Target sequence, RNaseH: MSKQRTLTMRDRQVLAQRWEAGDGAVNIAVELGFSPAAIYQELKRGSTGELDQNKRLKYDPEKGQAVYQANLRNRGRRPAARK

Starting antibody Fv, heavy-chain and light-chain variable domains: VH: QVQLQQSGAEVKKPGESLKISCEASGYSFTRDFIGWVRQMPGKGLEWMGIILIGYSRTRYSPPFQGQVTITADRSITTAYLEWSSLKASDTAMYYCARGPHPRDEVGFDPWGQGTLVTVSS VL: DIQMTQSPDSLAVSLGERATINCESSQTLSFDEFQTKLLAWYQQKPGQPPKLLISWGSTRASGVPDRFSGSGSGTSFTLTISSLQAEDVAVYYCQQFFGTPWTFGQGTRLEIK

In silico complex, binder last:
């Protein structure tokens, strides 16, 4: 079983274009080589909170990447909270 | 309206190769996927894998990875399921189905009529 | 892999009565922020290919009678037939679309009592 890859900024840009065009997350996921769950989690990370022209939560790929990177830094790999 | 026409029933011996087909009509398939589902006699449905015809990109369910090959010929909108060496345990009904569809991403619709493969010595 | 477990394995219901089939997943299939439920239901009548009944947990596919409804969220989903008809004798399957492999439940056989 090959190791699953993580979304790149290019993946996020494709996601943003396809989502704005009204395409579904399941189709986008299969075409990009991710699970539908991974794509919905990314849409959540990059959600602006506003609706787009398709009445769906608008996705910002730069926000998605920034939130993802912030979440990696905050995971419990830091020894600072040992006690 | 899309229709899926599968190739006819097959009677084979262990060790033989086989390639069955699923032809899509209706010309709506530039972004459509074809999935393959196995149903062993008296058993339930098993998702085998999926192909995006336009890009020849495949995903397999782990038990079928390396056991079958899913391919497509986009010029005739046809997907294929292939064994290089059949086993008696490959005896089953094999369905193709279209999905995920852009307007109905959660579910396979329509389904082909099925291809019965019988492998016996 | 996401396991999909249906209950019961079989049931018998009198004509005109309510039939209820459950599907439990090993992981959530819902994304509340997007109001999505990544689960489908199928009907397979004897000698026929499966037919899509319900998409998105609760949306009836085209041509499916009103007596079929889907409900639930998270890990627990239900298919309900509000008034059983003779042509509803079939095996019913759920399938998740949360992650590959897109596993089916083991099936529920519905018969007339």
């Amino acid at each position: 079983m090959s190791k699953q890859r993580t979304l790149t900024m290019r993946d996020r840009q494709v996601l943003a274009q396809r989502w704005e065009a009204g395409d579904g997350a399941v189709n986008i996921a299969v075409e990009l080589g991710f699970s539908p769950a991974a794509i919905y989690q990314e849409l959540k990370r990059g959600s602006t909170g506003e609706l787009d022209q398709n009445k769906r939560l608008k996705y910002d790929p730069e926000k998605g990447q920034a939130v993802y990177q912030a979440n990696l830094r905050n995971r419990g790999r830091r020894p600072a909270a040992r006690k | 309206q899309v229709q899926l026409q599968q190739s006819g029933a097959e009677v084979k011996k262990p060790g033989e190769s086989l390639k069955i087909s699923c032809e899509a009509s209706g010309y709506s398939f530039t972004r459509d996927f074809i999935g393959w589902v196995r149903q062993m006699p008296g058993k339930g449905l098993e998702w085998m894998g999926i192909i995006l015809i336009g890009y020849s990109r495949t995903r397999y369910s782990p038990p079928f990875q390396g056991q079958v090959t899913i391919t497509a010929d986009r010029s005739i909108t046809t997907a294929y399921l292939e064994w290089s060496s059949l086993k008696a345990s490959d005896t089953a009904m094999y369905y193709c189905a279209r999905g995920p569809h852009p307007r109905d991403e959660v579910g396979f619709d329509p389904w082909g009529q099925g291809t019965l493969v019988t492998v016996s010595s | 892999d996401i396991q999909m477990t249906q209950s019961p394995d079989s049931l018998a219901v009198s004509l005109g009565e309510r039939a209820t089939i459950n599907c439990e997943s090993s992981q959530t299939l819902s994304f509340d922020e997007f109001q999505t439920k990544l689960l489908a239901w199928y009907q397979q009548k004897p000698g026929q290919p499966p037919k899509l009944l319900i998409s998105w947990g609760s949306t009836r596919a085209s041509g499916v009678p009103d007596r079929f409804s889907g409900s639930g969220s998270g890990t627990s989903f239900t298919l309900t037939i509000s008034s059983l008809q003779a042509e509803d004798v079939a095996v019913y399957y759920c399938q998740q679309f949360f992650g590959t492999p897109w596993t089916f439940g083991q099936g529920t056989r519905l018969e007339i009592k």

The site is a largely helical patch of the target. In the starting model, the heavy chain lies over target Gly24 to Gly33, while the light chain covers Ala37 to Lys44 and reaches Trp19 and Leu57. The surface mixes nonpolar side chains, including Val26, Val30 and Tyr40, with charged ones, including Arg18, Asp23, Glu31 and Lys44. Residues are numbered sequentially along each chain rather than by an antibody scheme. All structures and effects on binding are computed, and none has been tested experimentally.

When heavy-chain p.Pro102Glu is introduced into the starting design, predicted binding declines. The original CDR-H3 proline only grazes target Asn27. Glutamate forms a backbone hydrogen bond with target Gly24 but places its negative charge near target Asp23. Heavy-chain Glu105 also loses its hydrogen bonds and packing with target Asn27, while heavy-chain Tyr55 gains contact with target Glu31. Charge repulsion and the disturbed loop plausibly outweigh the gains. The starting design remains the running best.

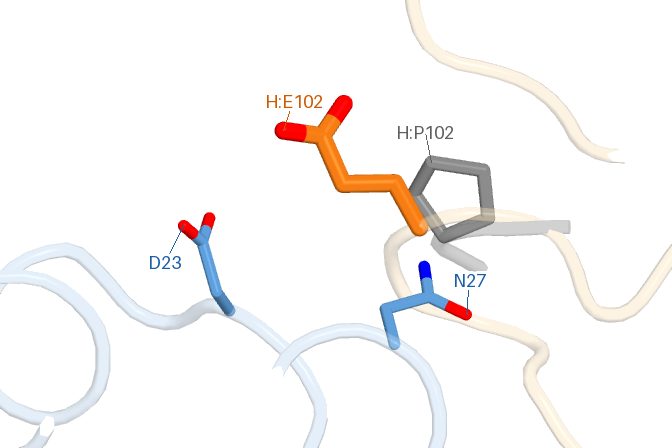
Heavy-chain p.Pro102Glu beside target Asp23 and Asn27, with the old side chain in gray, the new one in orange and target residues in blue. Throughout, dashed lines are the polar contacts of just the one model drawn; the text counts only contacts that most of the models share.

For this binder, heavy-chain p.Arg57Leu together with light-chain p.Phe34Val is predicted to hinder binding severely. Before the change, Arg57 in CDR-H2 lies against target Glu31 and hydrogen-bonds to its backbone, and Phe34 in CDR-L1 nestles among target Trp19, Tyr40, Leu43, Lys44 and Leu57. The variant cannot be placed reliably on the target, so its contacts are unknown. Leucine has no side-chain hydrogen-bond donor and valine offers much less surface than an aromatic ring, but this step cannot apportion the loss. Both substitutions are dropped.

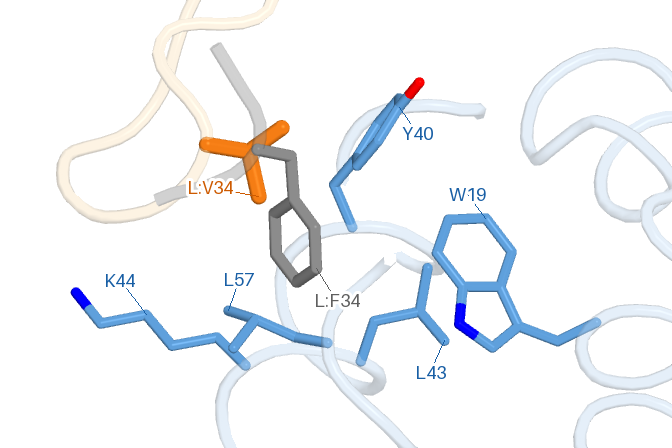
Light-chain p.Phe34Val, overlaid on the earlier design's pose, with target Trp19, Tyr40, Leu43, Lys44 and Leu57.

In the models, heavy-chain p.Arg57Thr combined with heavy-chain p.Pro102Arg appears to be neutral. The short threonine gives up the contacts with target Glu31 and only brushes Val30. Arg102 packs against target Asp23 and forms a salt bridge with it, although it also approaches the like-charged target Arg18. Elsewhere in the heavy chain, Arg59 gains a hydrogen bond to the target Val30 backbone, Leu52 leaves target Glu31, and Glu105 loses a hydrogen bond to target Asn27. Gains and losses may cancel, and neither substitution is retained.

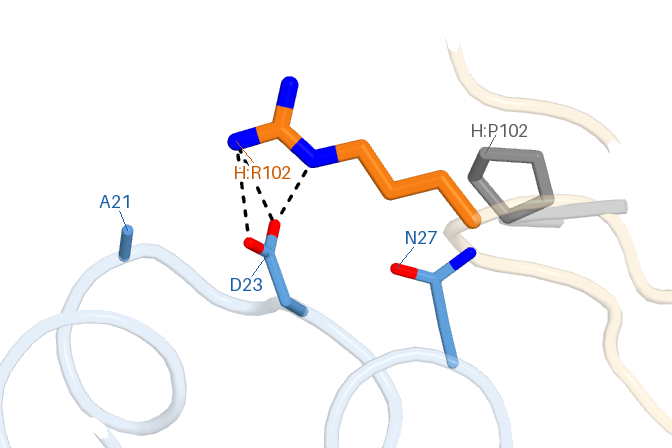
Heavy-chain p.Pro102Arg with target Ala21, Asp23 and Asn27.

When heavy-chain p.Arg31Tyr enters the running best, predicted binding falls sharply. The CDR-H1 arginine forms a salt bridge with target Glu31 while sitting close to target Arg18. With tyrosine, no dependable arrangement of the complex emerges. A broad, rigid ring may fit poorly where a flexible side chain lay, but there are no new contacts with which to check this. The arginine stays.

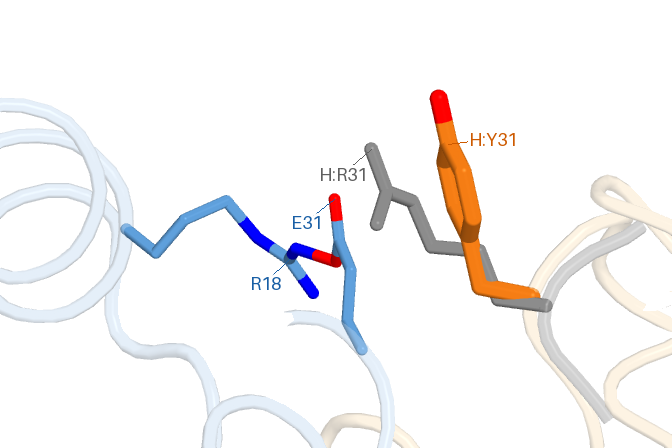
Heavy-chain p.Arg31Tyr with target Arg18 and Glu31.

For this binder, light-chain p.Phe31Trp is expected to hinder binding greatly. Phenylalanine at this CDR-L1 position rests on target Ala37, Tyr40 and Gln41, and tryptophan rests on the same residues. The contacts therefore do not explain the result, although the larger ring could be harder to accommodate against the helix. The starting design is still the running best.

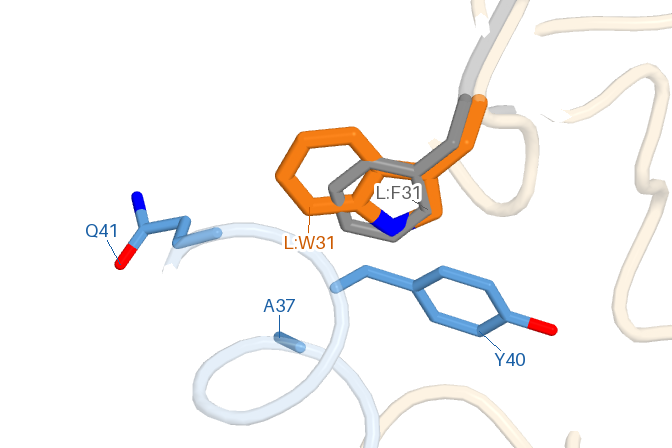
Light-chain p.Phe31Trp with target Ala37, Tyr40 and Gln41.

By prediction, heavy-chain p.Tyr55Lys paired with light-chain p.Phe98Val appears to boost binding. Tyr55 in CDR-H2 makes only marginal contact with target Glu31, and its replacement lies near the like-charged target Arg18. In CDR-L3, Val98 keeps the backbone hydrogen bond with target Ala37 but loses the phenylalanine's packing there. Heavy-chain Arg59 gains a hydrogen bond to the backbone of target Phe34. The local contacts offer no clear reason for the improvement, and neither substitution can be credited alone. Both are carried forward in the new running best.

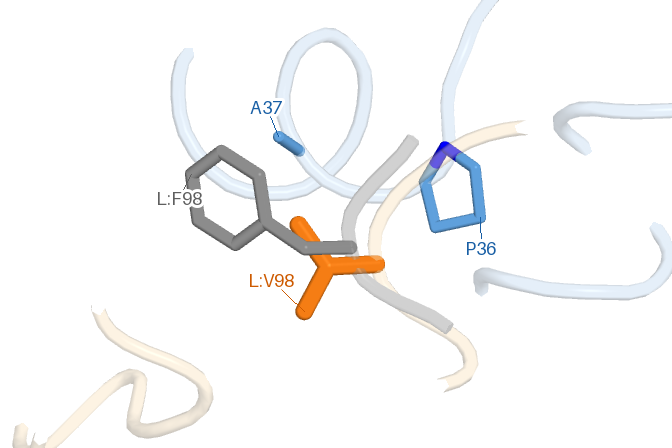
Light-chain p.Phe98Val with target Pro36 and Ala37.

When heavy-chain p.Phe33Tyr and light-chain p.Phe97Ser are introduced into the running best, modeled binding weakens. Tyr33 in CDR-H1 preserves the packing on target Asn27 and Val30 and adds a hydrogen bond to the Asn27 backbone. Ser97 in CDR-L3, like the phenylalanine before it, scarcely reaches target Val26 and Pro36. However, heavy-chain Leu52 and Arg57 no longer pack against target Glu31, and heavy-chain Arg59 loses its bond to target Phe34. Either substitution might shift the fit enough to loosen CDR-H2, at a cost that the added hydrogen bond does not repay. The pair is discarded.

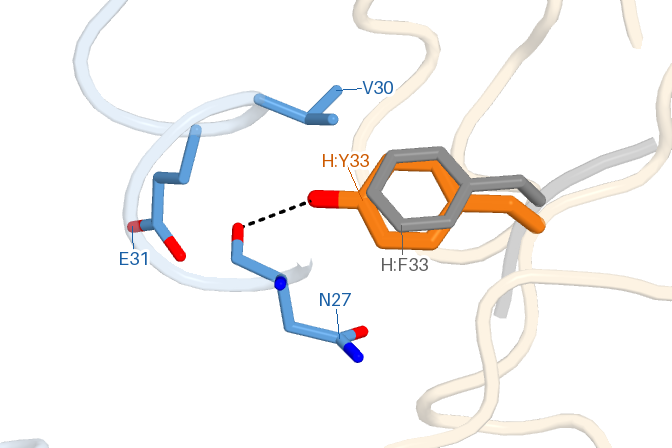
Heavy-chain p.Phe33Tyr with target Asn27, Val30 and Glu31.

For this binder, heavy-chain p.Pro102Val is predicted to be binding-neutral. The proline in the running best only skims target Gly22, Gly24 and Asn27. Valine packs against target Asp23 and Asn27 and makes the backbone hydrogen bond with Gly24, while heavy-chain Arg57 gains a bond to the target Val30 backbone. Nonpolar contact with this polar patch seems to be worth little, and the substitution is not kept.

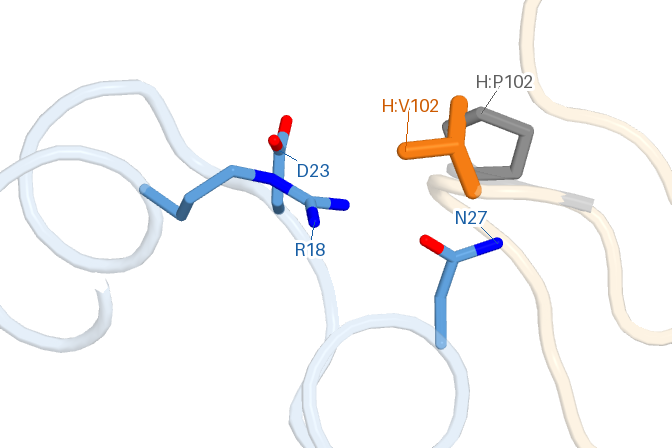
Heavy-chain p.Pro102Val with target Arg18, Asp23 and Asn27.

In the calculations, heavy-chain p.Pro102Arg on its own appears to strengthen binding. In place of the proline's glancing contacts, arginine packs against target Asp23, forms a salt bridge with it and bonds backbone to backbone with Gly24, despite the nearby target Arg18. Heavy-chain Arg31 regains a salt bridge with target Glu31, and heavy-chain Glu105 loses its packing on target Asn27. Glutamate and valine also make the Gly24 bond, so charge is the likelier explanation: facing Asp23, a negative residue fares worse, an uncharged one about the same and a positive one better. The earlier neutral result with arginine may reflect the accompanying p.Arg57Thr or the different background. Arg102 joins the running best.

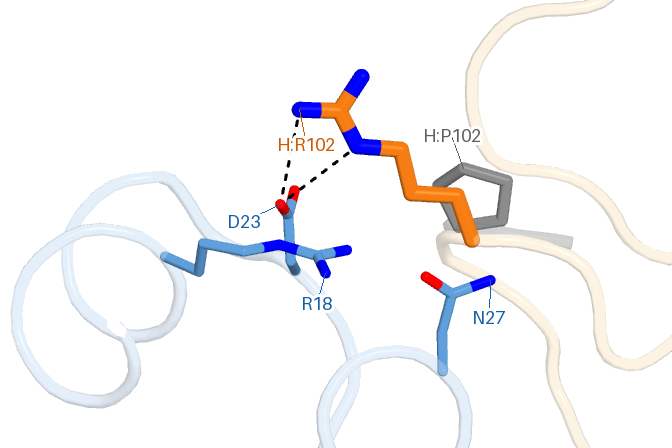
Heavy-chain p.Pro102Arg with target Arg18, Asp23 and Asn27.

When heavy-chain p.Arg57Lys is introduced into the running best, predicted binding holds steady. Lysine maintains the hydrogen bond to the target Glu31 backbone but not the packing against that residue, and heavy-chain Arg31 loses its salt bridge to Glu31. Another long, positive hydrogen-bond donor seems to serve about equally well here. With no advantage to the change, Arg57 is retained.

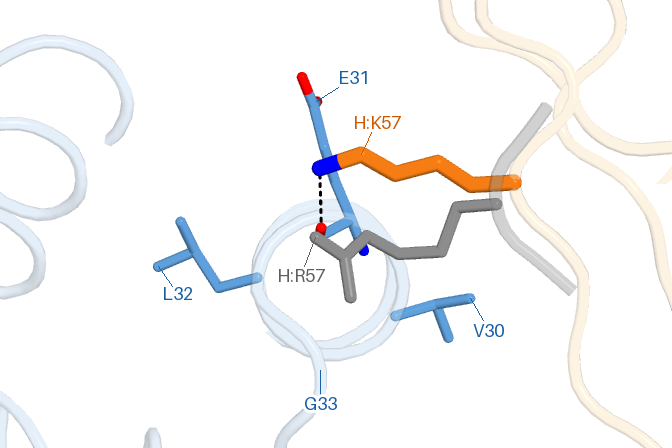
Heavy-chain p.Arg57Lys with target Val30, Glu31, Leu32 and Gly33.

For this binder, light-chain p.Leu38Trp hinders computed binding markedly. Both side chains contact target Val26 and Tyr40, and the differences arise in the heavy chain. There, Arg31 loses its packing on target Arg18 and its salt bridge with target Glu31, Arg59 leaves target Gly33, and Lys55 comes near the like-charged target Arg18. The bulky indole may act as a wedge that displaces the rest of the Fv. The leucine is kept.

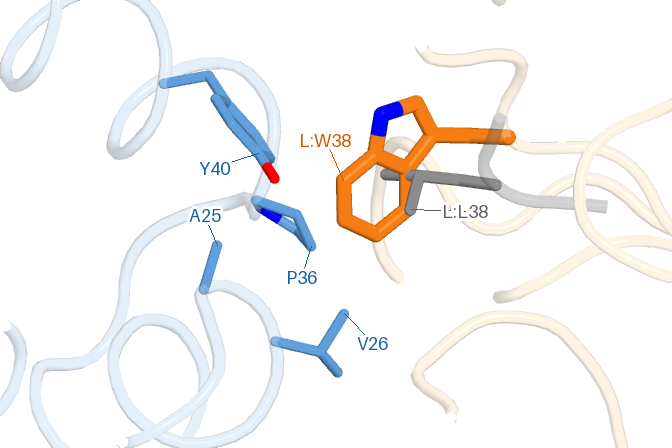
Light-chain p.Leu38Trp with target Ala25, Val26, Pro36 and Tyr40.

According to the models, heavy-chain p.Arg102Asn with light-chain p.Phe34Met appears to compromise binding heavily. The variant yields no trustworthy placement on the target. Asparagine cannot reproduce the salt bridge to target Asp23, and methionine, though hydrophobic, lacks the flat ring that sits among target Trp19, Tyr40 and their neighbors. Either loss could contribute, and the running best is unchanged.

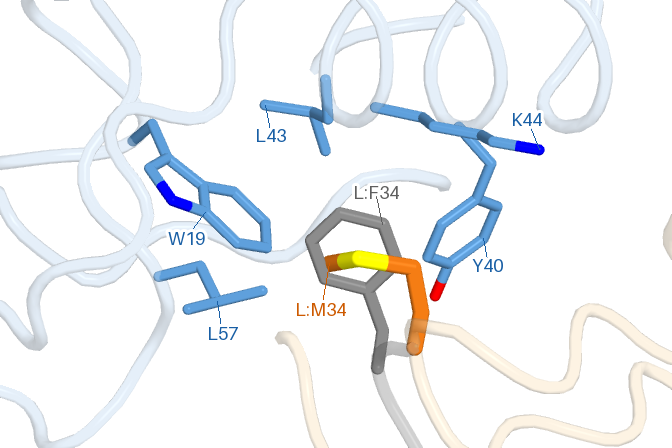
Light-chain p.Phe34Met with target Trp19, Tyr40, Leu43, Lys44 and Leu57.

When light-chain p.Phe34Asp alone is introduced into the running best, predicted binding drops steeply. Aspartate makes no stable contact with the target, leaving vacant the pocket formed by Trp19, Tyr40, Leu43, Lys44 and Leu57. Light-chain Glu33 also loses its packing on target Lys44, and heavy-chain Arg31 loses contacts with target Arg18 and Asn27. A small, charged side chain is a poor match for a mostly nonpolar pocket. This step isolates the position and, in line with the valine and methionine variants, suggests that the phenylalanine is an anchor. It stays in place.

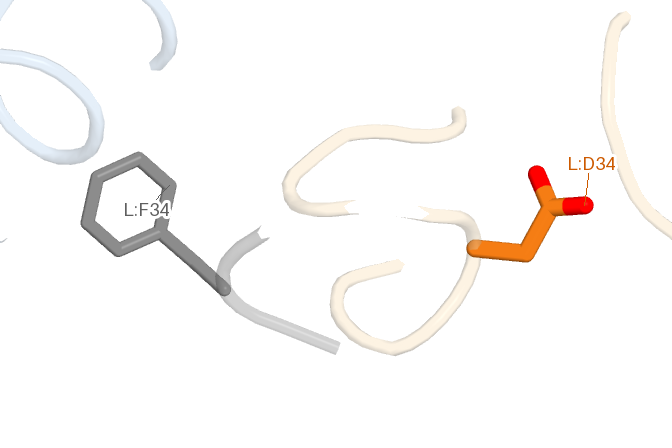
Light-chain p.Phe34Asp, with the old binder overlaid on the new pose and no target residue close enough to be drawn.

For this binder, light-chain p.Pro101Ser is predicted to help binding. Neither proline nor serine at this CDR-L3 position makes lasting contact with the target. The adjacent light-chain Thr100, however, now packs against target Ser35. In the heavy chain, Arg31 loses its salt bridge with target Glu31, Arg59 its packing on target Gly33, and Pro100 its backbone hydrogen bond to target Asn27. Removing the proline's constraint may let the loop settle more favorably, though the contacts explain the gain only in part. The substitution is carried forward.

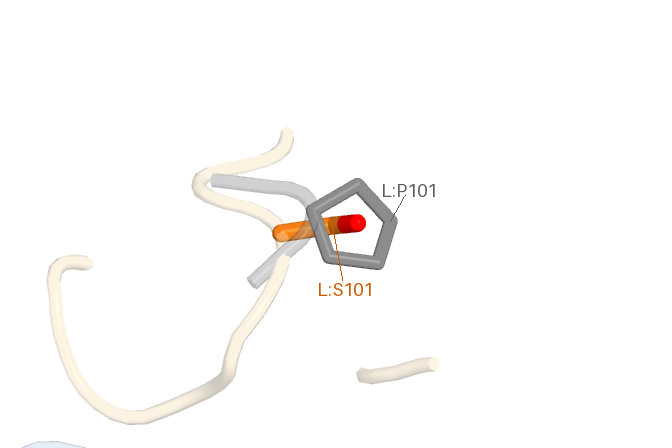
Light-chain p.Pro101Ser, with no target residue close enough to be drawn.

As modeled, heavy-chain p.Arg31Leu together with heavy-chain p.Arg59Phe appears to leave binding about the same. By this step, Arg31 packs on target Arg18, forms a salt bridge with Asp23 and has a backbone hydrogen bond with Asn27, whereas leucine makes no persistent contact. In CDR-H2, Phe59 exchanges hydrogen bonds to the backbones of target Ala29 and Phe34 for packing on Gly33, and keeps the contact with Val30. Heavy-chain Ile50 loses its packing on target Val30. Relief of the repulsion from target Arg18 and the added aromatic contact may offset these losses. The result also suggests that lost charge alone does not account for the earlier p.Arg31Tyr outcome. Neither substitution is adopted.

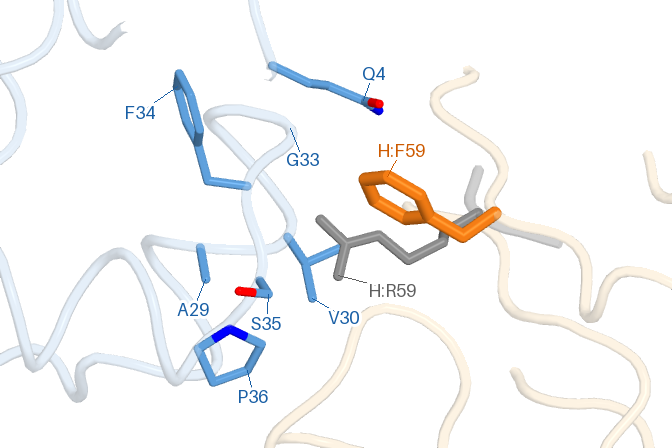
Heavy-chain p.Arg59Phe with target residues including Ala29, Val30, Gly33 and Phe34.

The best design overall carries heavy-chain p.Tyr55Lys and p.Pro102Arg with light-chain p.Phe98Val and p.Pro101Ser. It is predicted to bind far better than the starting design, and its interface is modeled with confidence. In this complex, heavy-chain Lys55 forms a salt bridge with target Glu31, and light-chain Val98 packs against target Ala37.

Final sequence: VH: QVQLQQSGAEVKKPGESLKISCEASGYSFTRDFIGWVRQMPGKGLEWMGIILIGKSRTRYSPPFQGQVTITADRSITTAYLEWSSLKASDTAMYYCARGPHRRDEVGFDPWGQGTLVTVSS VL: DIQMTQSPDSLAVSLGERATINCESSQTLSFDEFQTKLLAWYQQKPGQPPKLLISWGSTRASGVPDRFSGSGSGTSFTLTISSLQAEDVAVYYCQQFVGTSWTFGQGTRLEIK

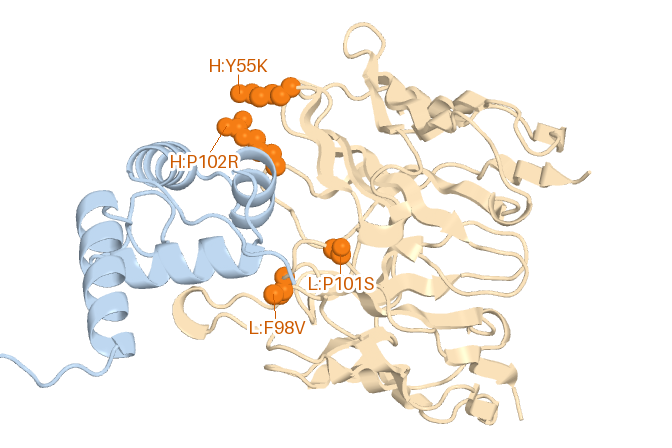
The whole final complex, with the target in pale blue, the binder in pale orange and the side chains that differ from the start as orange spheres.

Against this target, the predictions favor a closely fitted hydrophobic surface on the light chain and positive charge on the heavy chain. Light-chain position 34 is best served by phenylalanine in the pocket around target Trp19 and Tyr40, flanked by light-chain Phe31 and Leu38 on Tyr40 and by light-chain Glu33 paired with target Lys44. Heavy-chain position 102 prefers arginine opposite target Asp23, and heavy-chain position 57 accepts arginine or lysine at the target Glu31 backbone. Heavy-chain Phe33 and light-chain Trp102 cover target Val30, and heavy-chain Glu105 bonds to the target backbone from Gly24 to Val26, although none of these is varied alone. Serine is favored over proline at light-chain position 101, and heavy-chain Lys55 with light-chain Val98 is favored as a pair. The models argue against negative charge facing target Asp23, against giving up the ring of light-chain Phe34, and against tryptophan at light-chain positions 31 and 38 or tyrosine at heavy-chain position 31.